A binder for this helix-turn-helix transcriptional regulator from Alkalicoccobacillus faces a chemically mixed site. Arginines project from a helix, acidic side chains line the nearby loops, and nonpolar groups lie between them. The problem is to satisfy both kinds of charge while covering the nonpolar surface.

The target sequence is MYQITEPETPFAQFLSQHEITQQRMANMCGVSRETVRRLCKEDREPSVRSARRIIITLQDMDYKVDFDTFWDL

The starting binder, a 90-residue miniprotein, is SEVMAVLLLLTPKQLELIHKVVEEEDEELYDELEEVIKAAKKKAKKKGVSKKAYKAFKKAVYKAHIDEEARERLLELVAEAIEEVKKKSQ

Predicted starting complex, target first:
Amino acid sequence: MYQITEPETPFAQFLSQHEITQQRMANMCGVSRETVRRLCKEDREPSVRSARRIIITLQDMDYKVDFDTFWDL
Amino acid sequence: SEVMAVLLLLTPKQLELIHKVVEEEDEELYDELEEVIKAAKKKAKKKGVSKKAYKAFKKAVYKAHIDEEARERLLELVAEAIEEVKKKSQ
Repeated sequence: MYQITEPETPFAQFLSQHEITQQRMANMCGVSRETVRRLCKEDREPSVRSARRIIITLQDMDYKVDFDTFWDL
Repeated sequence: SEVMAVLLLLTPKQLELIHKVVEEEDEELYDELEEVIKAAKKKAKKKGVSKKAYKAFKKAVYKAHIDEEARERLLELVAEAIEEVKKKSQ
């Protein structure tokens, strides 16, 4: 059981706010758990492939997000 | 436009790759697309095209994968850039 710590990035804050674990996010959008972990710790944009997969997955769940919600491109 | 300034630095093959990936959303080509984005950054720096213009280009490429109007706009710009680059090579 890991402890919940204060979110470090907008992406981490979003996952915490909506109670989405890093593993669940990775499973839903088809990216590695390490990719999700890195995006939660580092304020850097992902590759086009990973960014697209994440954003489309969340939009399919009816979240109102785009790339600018999480990343300064 | 700032996006066009960057597009005009690319080769016809690079521009055609952008067009294909955005139009078909072919994930097999995303690694090649990342290399084109890196090449665009290097070309913009070398030719004195602003960092702002490069960022506008990069944002346009990302947005084209999730927004239909951005997709149509980028495809139009890329097609125009292909024609301009081919004219200069004649």

All structures here are models, and every gain, loss or tie in binding is computed rather than measured. Mutations always refer to the binder, which meets the target mainly through its third and fourth helices. Each variant is made from the current lead, the best design up to that point.

K63Y replaces a fourth-helix lysine that forms a salt bridge with the target's Asp66. Its predicted affinity is far higher than the starting binder's, and it becomes the current lead. The tyrosine lies against the target's Asp66, Phe67 and Asp68 and hydrogen-bonds to both aspartates. A ring that covers surface while offering a hydroxyl apparently suits this patch better than a flexible charge.

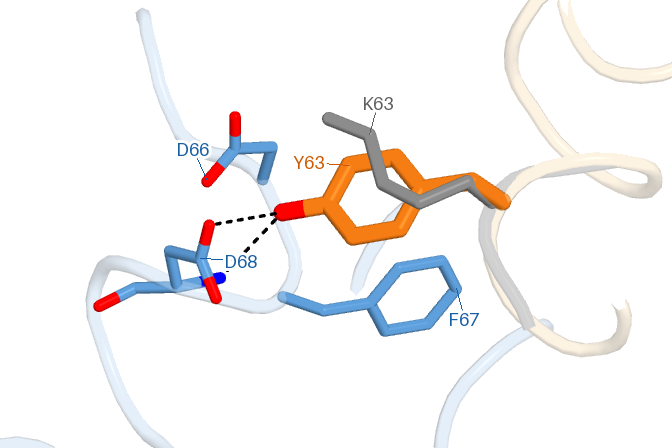
K63Y beside the target's Asp66, Phe67 and Asp68, with the old side chain gray, the new one orange and target residues blue. In every panel, a dashed line is a polar contact in that particular model; some don't hold up in repeat predictions, and the text doesn't count them.

Y63A cuts that same ring, with its packing and hydrogen bonds, back to a methyl group. So edited, the binder is expected to bind much less strongly. Alanine only grazes the target's Phe67, suggesting that the earlier gain comes from tyrosine's presence and not merely lysine's removal.

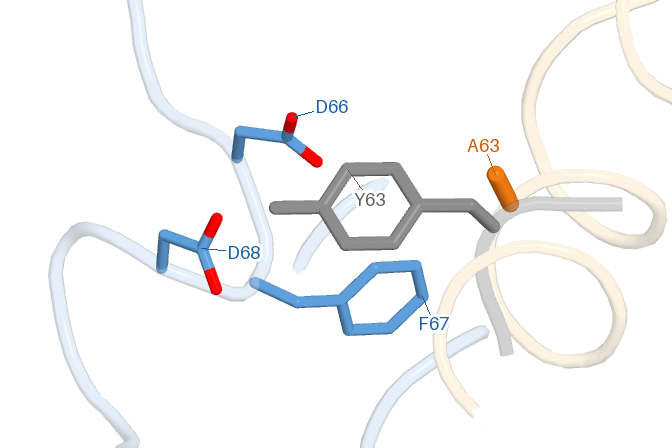
Y63A with the target's Asp66, Phe67 and Asp68.

E27K, D31E and K58P alter residues that form salt bridges: Glu27 with the target's Arg49, Arg52 and Arg53, Asp31 with Arg49, and Lys58 with Glu45. Under these mutations, computed affinity moves sharply downward, and no reliable binding geometry emerges. Lysine facing arginines and proline within a helix are both plausible causes.

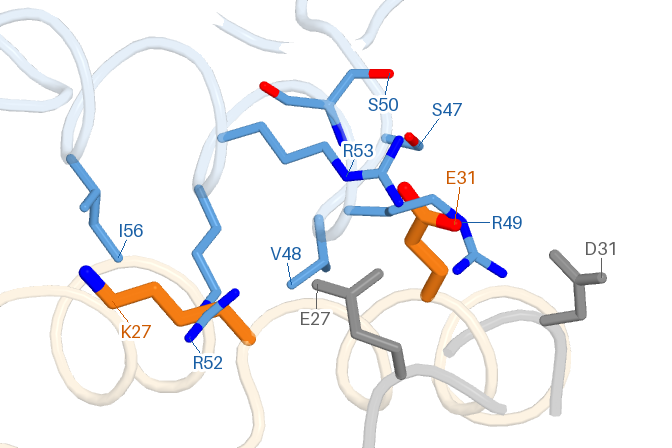
E27K and D31E laid onto the earlier design's pose, near the target's Arg49, Arg52 and Arg53.

E34D shortens a third-helix glutamate that touches the target's Ser47 and hydrogen-bonds to the Val48 backbone. The variant's predicted affinity is lower than the current lead's. Aspartate keeps both interactions and adds packing against Val48, so the contacts do not explain the loss.

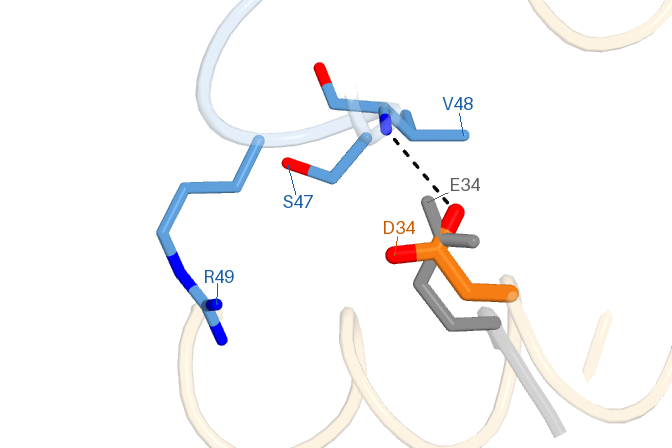
E34D with the target's Ser47, Val48 and Arg49.

Y30H changes a third-helix ring resting against the target's Val48, Arg49 and Arg52. The binder is expected to bind about as strongly, and the mutation is not kept. Histidine retains Val48 and Arg49, while new contacts elsewhere may offset the loss of Arg52.

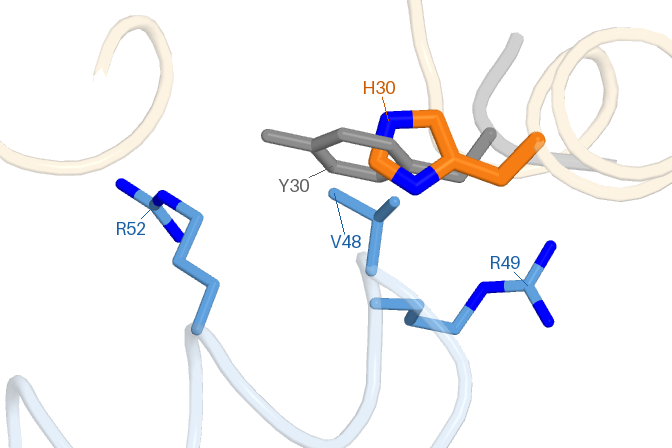
Y30H with the target's Val48, Arg49 and Arg52.

K58L, Y62F and Y63F remove polar groups from the fourth helix. Lys58 pairs with the target's Glu45, Tyr62 hydrogen-bonds to the Pro46 and Val48 backbone, and Tyr63 to Asp66 and Asp68. Modelled affinity moves far downward. Both phenylalanines stay well packed, but the hydrogen bonds and salt bridge vanish, suggesting that nonpolar contact alone is insufficient here.

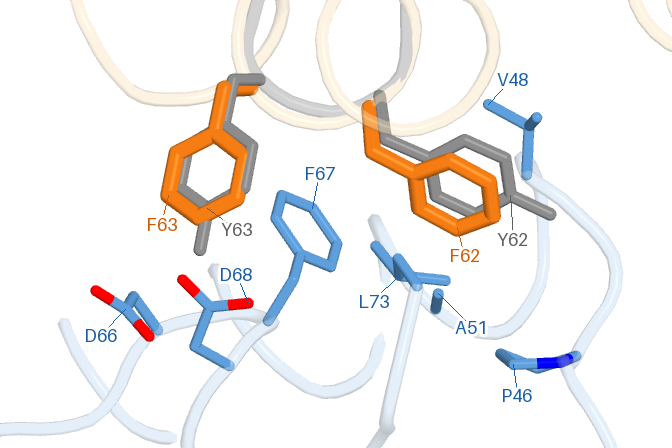
Y62F and Y63F among the target's Pro46, Val48, Asp66, Phe67 and Asp68.

Y30K, D31A and Y63R replace the ring against the target's Val48, Arg49 and Arg52, the acid paired with Arg49, and the ring beside Phe67. Predicted affinity is far lower, and the complex cannot be modelled with confidence. Adding positive charge and removing negative charge near the arginines may contribute.

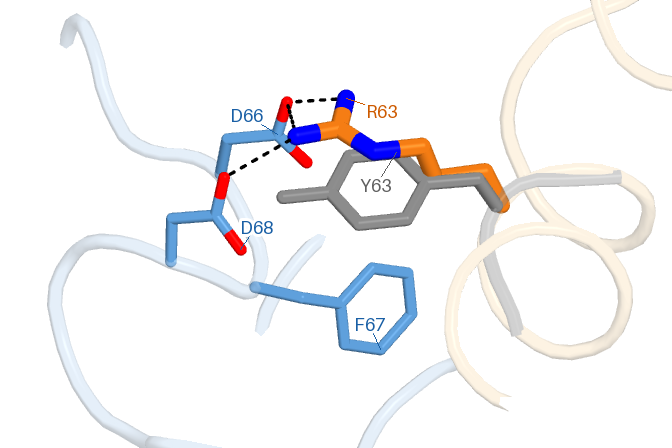
Y63R with the target's Asp66, Phe67 and Asp68.

H65D puts an acid in place of a fourth-helix histidine lying against the target's Val48 and Arg52. The binder is predicted to bind much less strongly. Aspartate touches Arg52 without forming a salt bridge and loses Val48, while the binder's Tyr62 leaves Ser47. Despite the neighboring arginine, this position seems to need nonpolar contact.

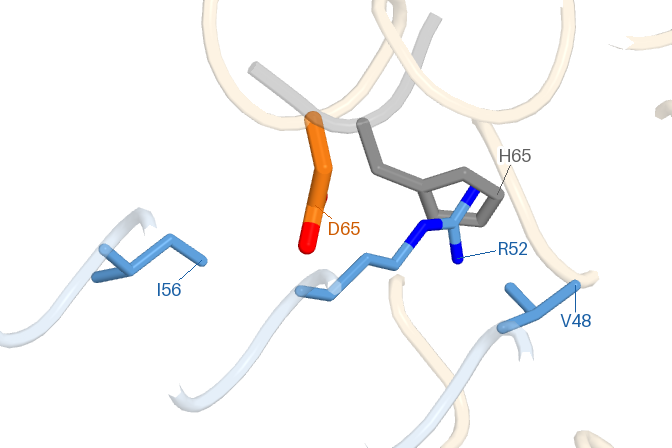
H65D with the target's Val48, Arg52 and Ile56.

E34D, H65V and E72R change the glutamate at the target's Ser47 and Val48, the histidine at Val48 and Arg52, and a fifth-helix residue with no stable target contact. Computed affinity moves upward, and all three mutations enter the current lead. Val65 touches Val48 and Arg52, with a backbone hydrogen bond to the latter. The binder's Lys55 gains a salt bridge to the target's Asp72, although its Glu25 loses one to Arg52. Since E34D alone is unfavorable, the benefit probably involves one or both of its companions.

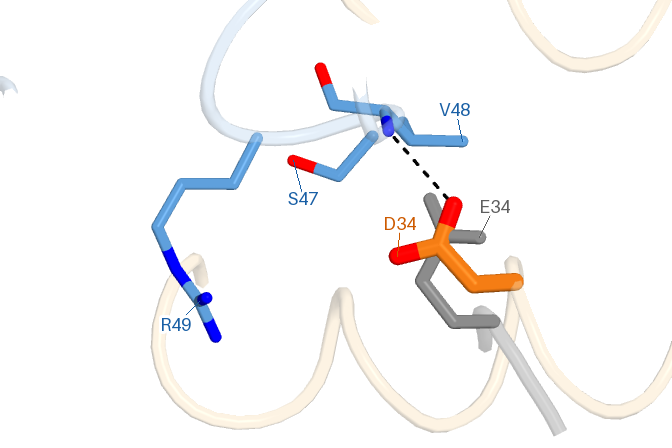
E34D with the target's Ser47, Val48 and Arg49.

D31E, D34F and Y63S affect the salt bridge to the target's Arg49, the hydrogen bond to the Val48 backbone, and the ring against Asp66 and Phe67. The variant's predicted affinity is far lower. Glu31 makes no lasting contact, Phe34 packs without the hydrogen bond, and Ser63 scarcely reaches Phe67. Any of these losses could matter.

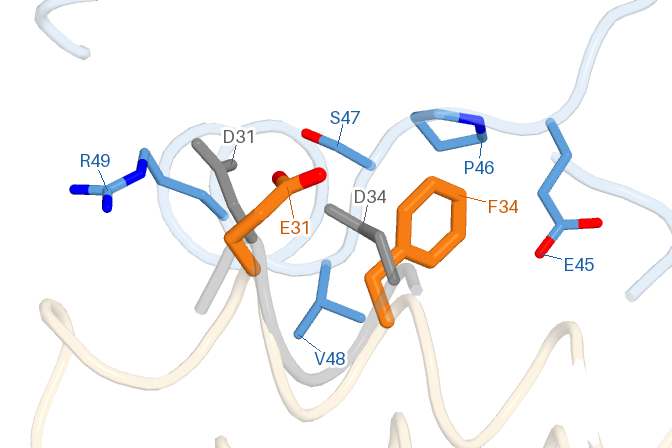
D34F and D31E near the target's Ser47, Val48 and Arg49.

V65N exchanges the valine against the target's Val48 and Arg52 for a polar residue of similar size. The binder is expected to bind much less strongly. The backbone hydrogen bond survives but the packing does not, which, as with aspartate, points to a need for nonpolar contact with Val48.

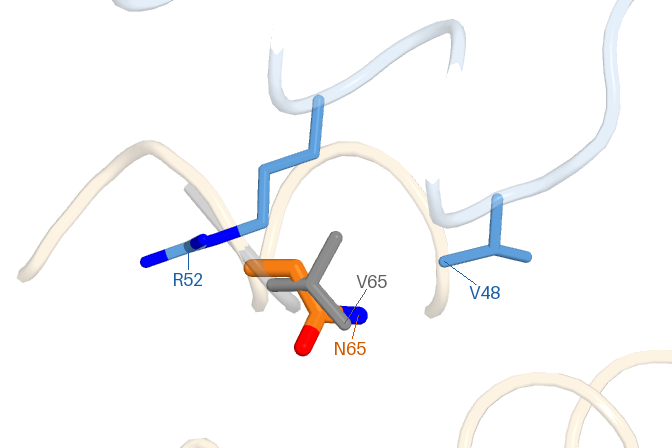
V65N with the target's Val48 and Arg52.

Y30L, K59N and V65F replace both residues that lie against the target's Val48 and Arg52, along with the lysine paired with Asp68. Modelled affinity moves downward. Leu30 touches only Arg49, Asn59 forfeits the salt bridge, and Phe65 keeps its packing but not the backbone hydrogen bond. The binder's Leu33 and Ile66 also lose contacts, perhaps displaced by the larger ring.

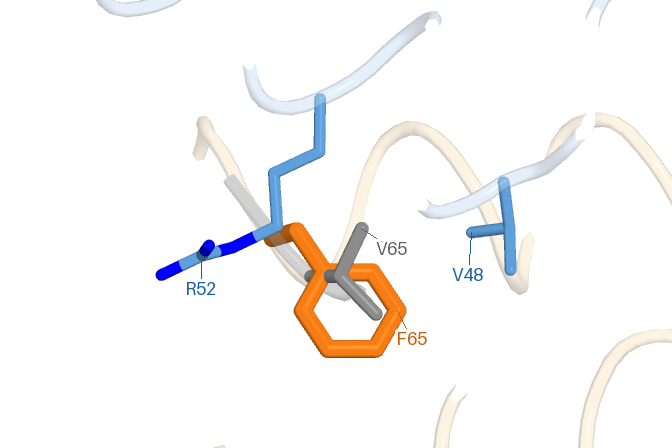
V65F with the target's Val48 and Arg52.

E27N, E28R and I66F change the acid bridging the target's Arg52 and Arg53, a neighbor that grazes Arg49, and the isoleucine against Arg52, Ile56 and Phe67. Predicted affinity is far lower. Asn27 keeps only the backbone hydrogen bond to Arg49, Arg28 makes no stable contact, and Phe66 trades Arg52 for the target's Ile55. Losing negative charge beside the arginines is a likely factor.

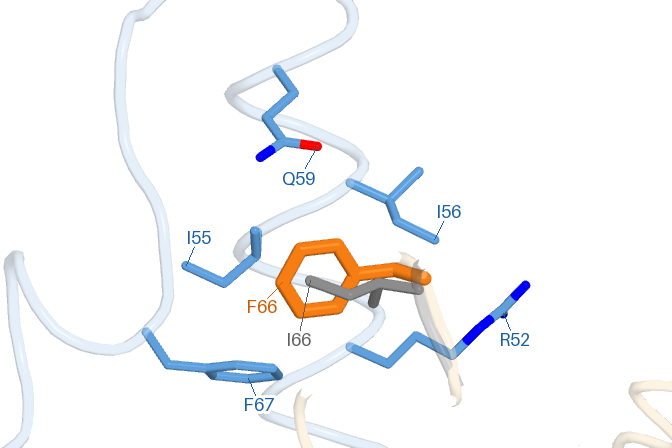
I66F among the target's Arg52, Ile55, Ile56, Gln59 and Phe67.

Y30L, Y63H and I66R alter the ring at the target's Val48, Arg49 and Arg52, the ring at Asp66 and Phe67, and the isoleucine at Arg52, Ile56 and Phe67. The binder is predicted to bind about as strongly, and the current lead stands. Leu30 retains only Arg49 and His63 only Phe67. Arg66 still lies along Ile56 and Phe67 and adds a hydrogen bond to the target's Gln59, which may compensate.

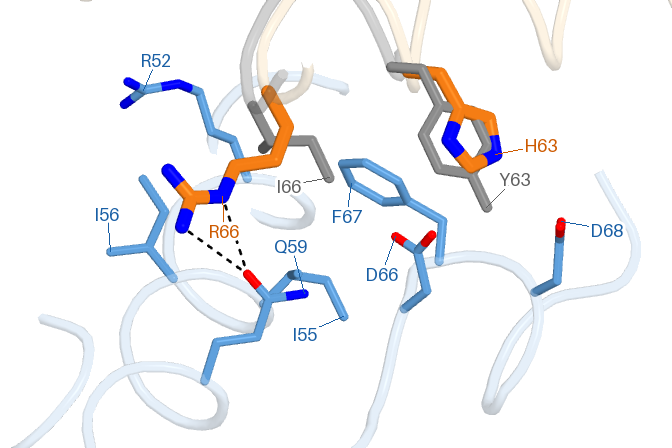
I66R and Y63H near the target's Ile56, Gln59, Asp66 and Phe67.

E27K, D31E and I37T modify the acids facing the target's Arg49, Arg52 and Arg53, plus an isoleucine at the fringe of Val48. Computed affinity moves steeply downward. Lys27 only brushes Arg49, and neither Glu31 nor Thr37 holds a contact. Lost salt bridges and charge repulsion are the probable causes.

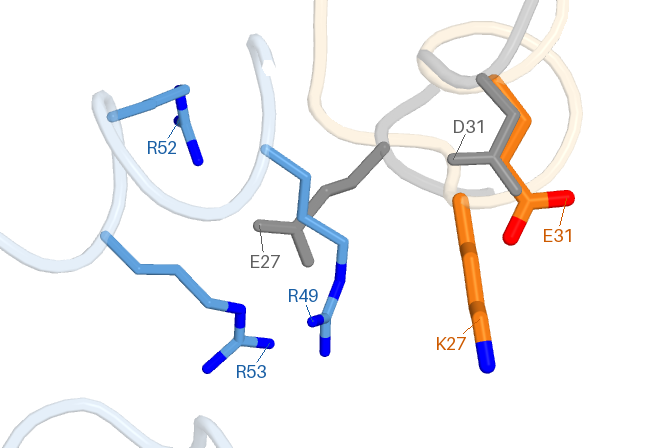
E27K and D31E with the target's Arg49, Arg52 and Arg53.

K58E reverses the charge of a lysine that pairs with the target's Glu45 and touches Leu73. The variant's predicted affinity is far lower. The new carboxylate sits close to Glu45, and the binder's Lys55 switches from the target's Asp72 to Glu45. Repulsion apparently replaces attraction.

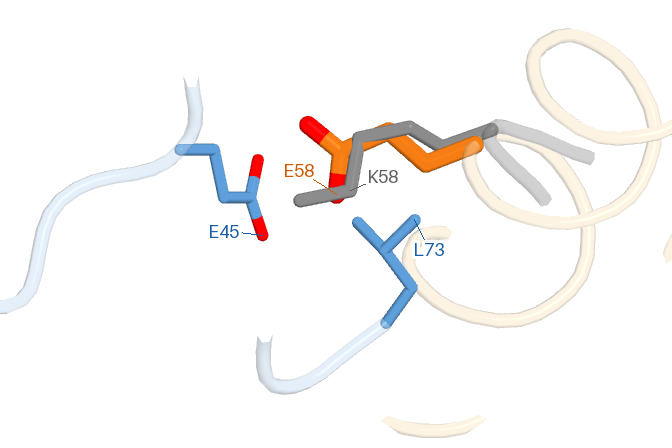
K58E with the target's Glu45 and Leu73.

E27W, Y30H and K55L replace the acid at the target's Arg52 and Arg53, the ring over Val48, Arg49 and Arg52, and the lysine paired with Asp72. The binder is expected to bind much less strongly, and its placement becomes uncertain. Because Y30H alone is tolerated in an earlier lead, suspicion falls on the two lost charges.

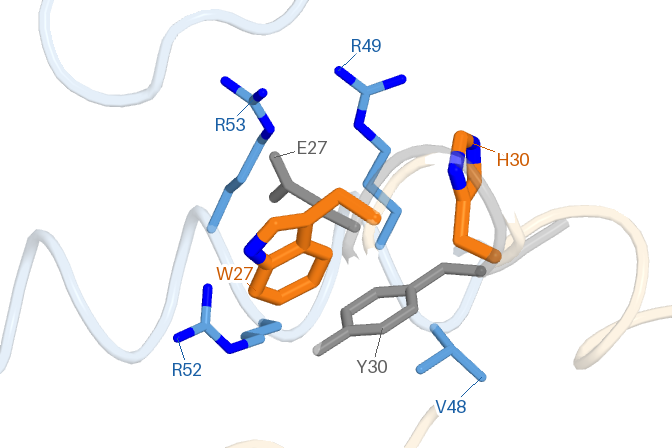
E27W and Y30H near the target's Val48, Arg49, Arg52 and Arg53.

P12L, E16R and S89E change second- and fifth-helix residues that have no steady contact with the target. Modelled affinity hardly moves, and they are not kept. The replacements also stay out of the interface, which probably explains the tie.

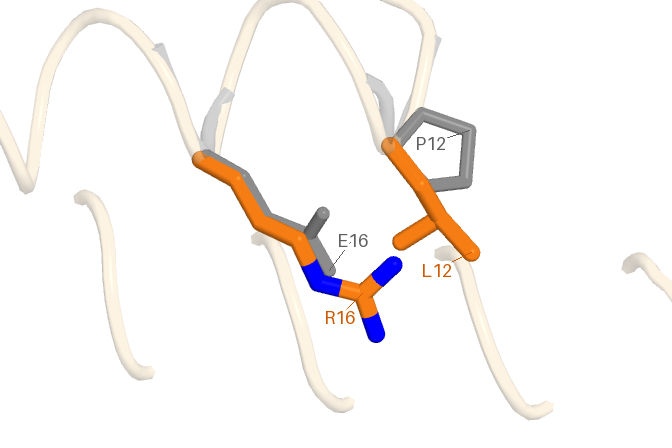
P12L and E16R, with no target residue close enough to be drawn.

L7A, D26R and K59R alter a first-helix residue and a loop residue, neither in steady contact with the target, and the lysine paired with the target's Asp68. Predicted affinity is higher, and all three are carried forward. Arg59 keeps the salt bridge and also lies against Leu73, while Ala7 and Arg26 make no stable contact. Arginine's broader reach is a plausible explanation, though no variant isolates it.

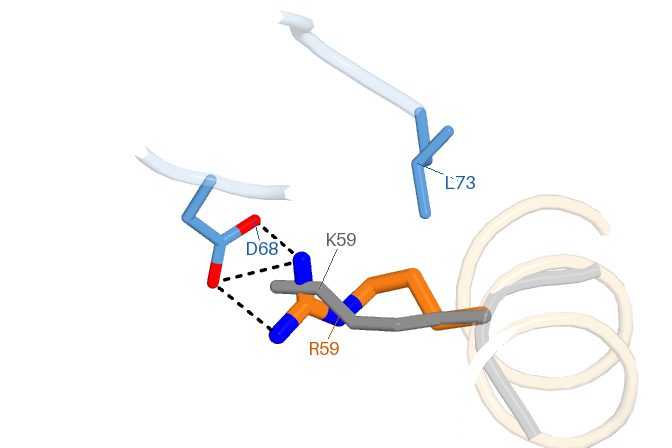
K59R with the target's Asp68 and Leu73.

This last variant is the best overall. It carries L7A, D26R, E34D, K59R, K63Y, H65V and E72R, has a confidently modelled interface, and is predicted to bind far more strongly than the starting binder.

Its sequence is SEVMAVALLLTPKQLELIHKVVEEEREELYDELDEVIKAAKKKAKKKGVSKKAYKAFKRAVYYAVIDEEARRRLLELVAEAIEEVKKKSQ

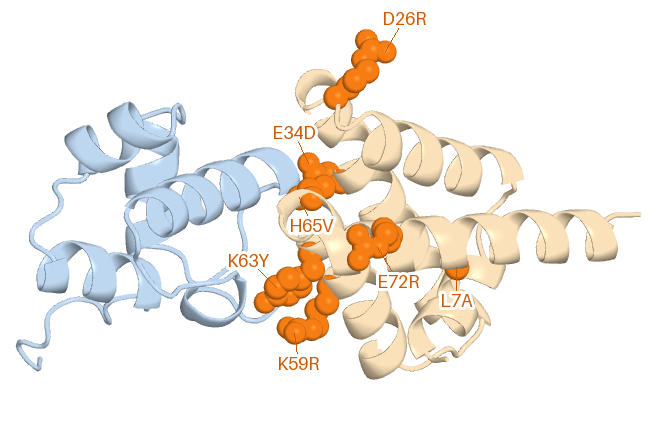
The final complex, with the target pale blue, the binder pale orange and side chains that differ from the start as orange spheres.

The predictions favor a binder with nonpolar contacts flanked by matched charges. On the third helix, Glu27 and Asp31 meet the target's arginines, Tyr30 lies against them, and Leu33 and Asp34 engage the target's Val48. On the fourth, Lys55, Lys58 and Arg59 answer the target's Asp72, Glu45 and Asp68, respectively. The binder's Tyr62 and Tyr63 combine ring packing with hydrogen bonds, position 65 suits a compact nonpolar residue such as valine, and Ile66 covers the target's Ile56 and Phe67.

There appears to be some latitude for histidine at binder position 30 and, in combination, for histidine at 63 with arginine at 66. The models disfavor an acid at 58, a small residue at 63, and aspartate or asparagine at 65. On the evidence of combined mutations, they also argue against giving up the acid at 27, lengthening the one at 31, or stripping the polar groups from 58, 62 and 63 together.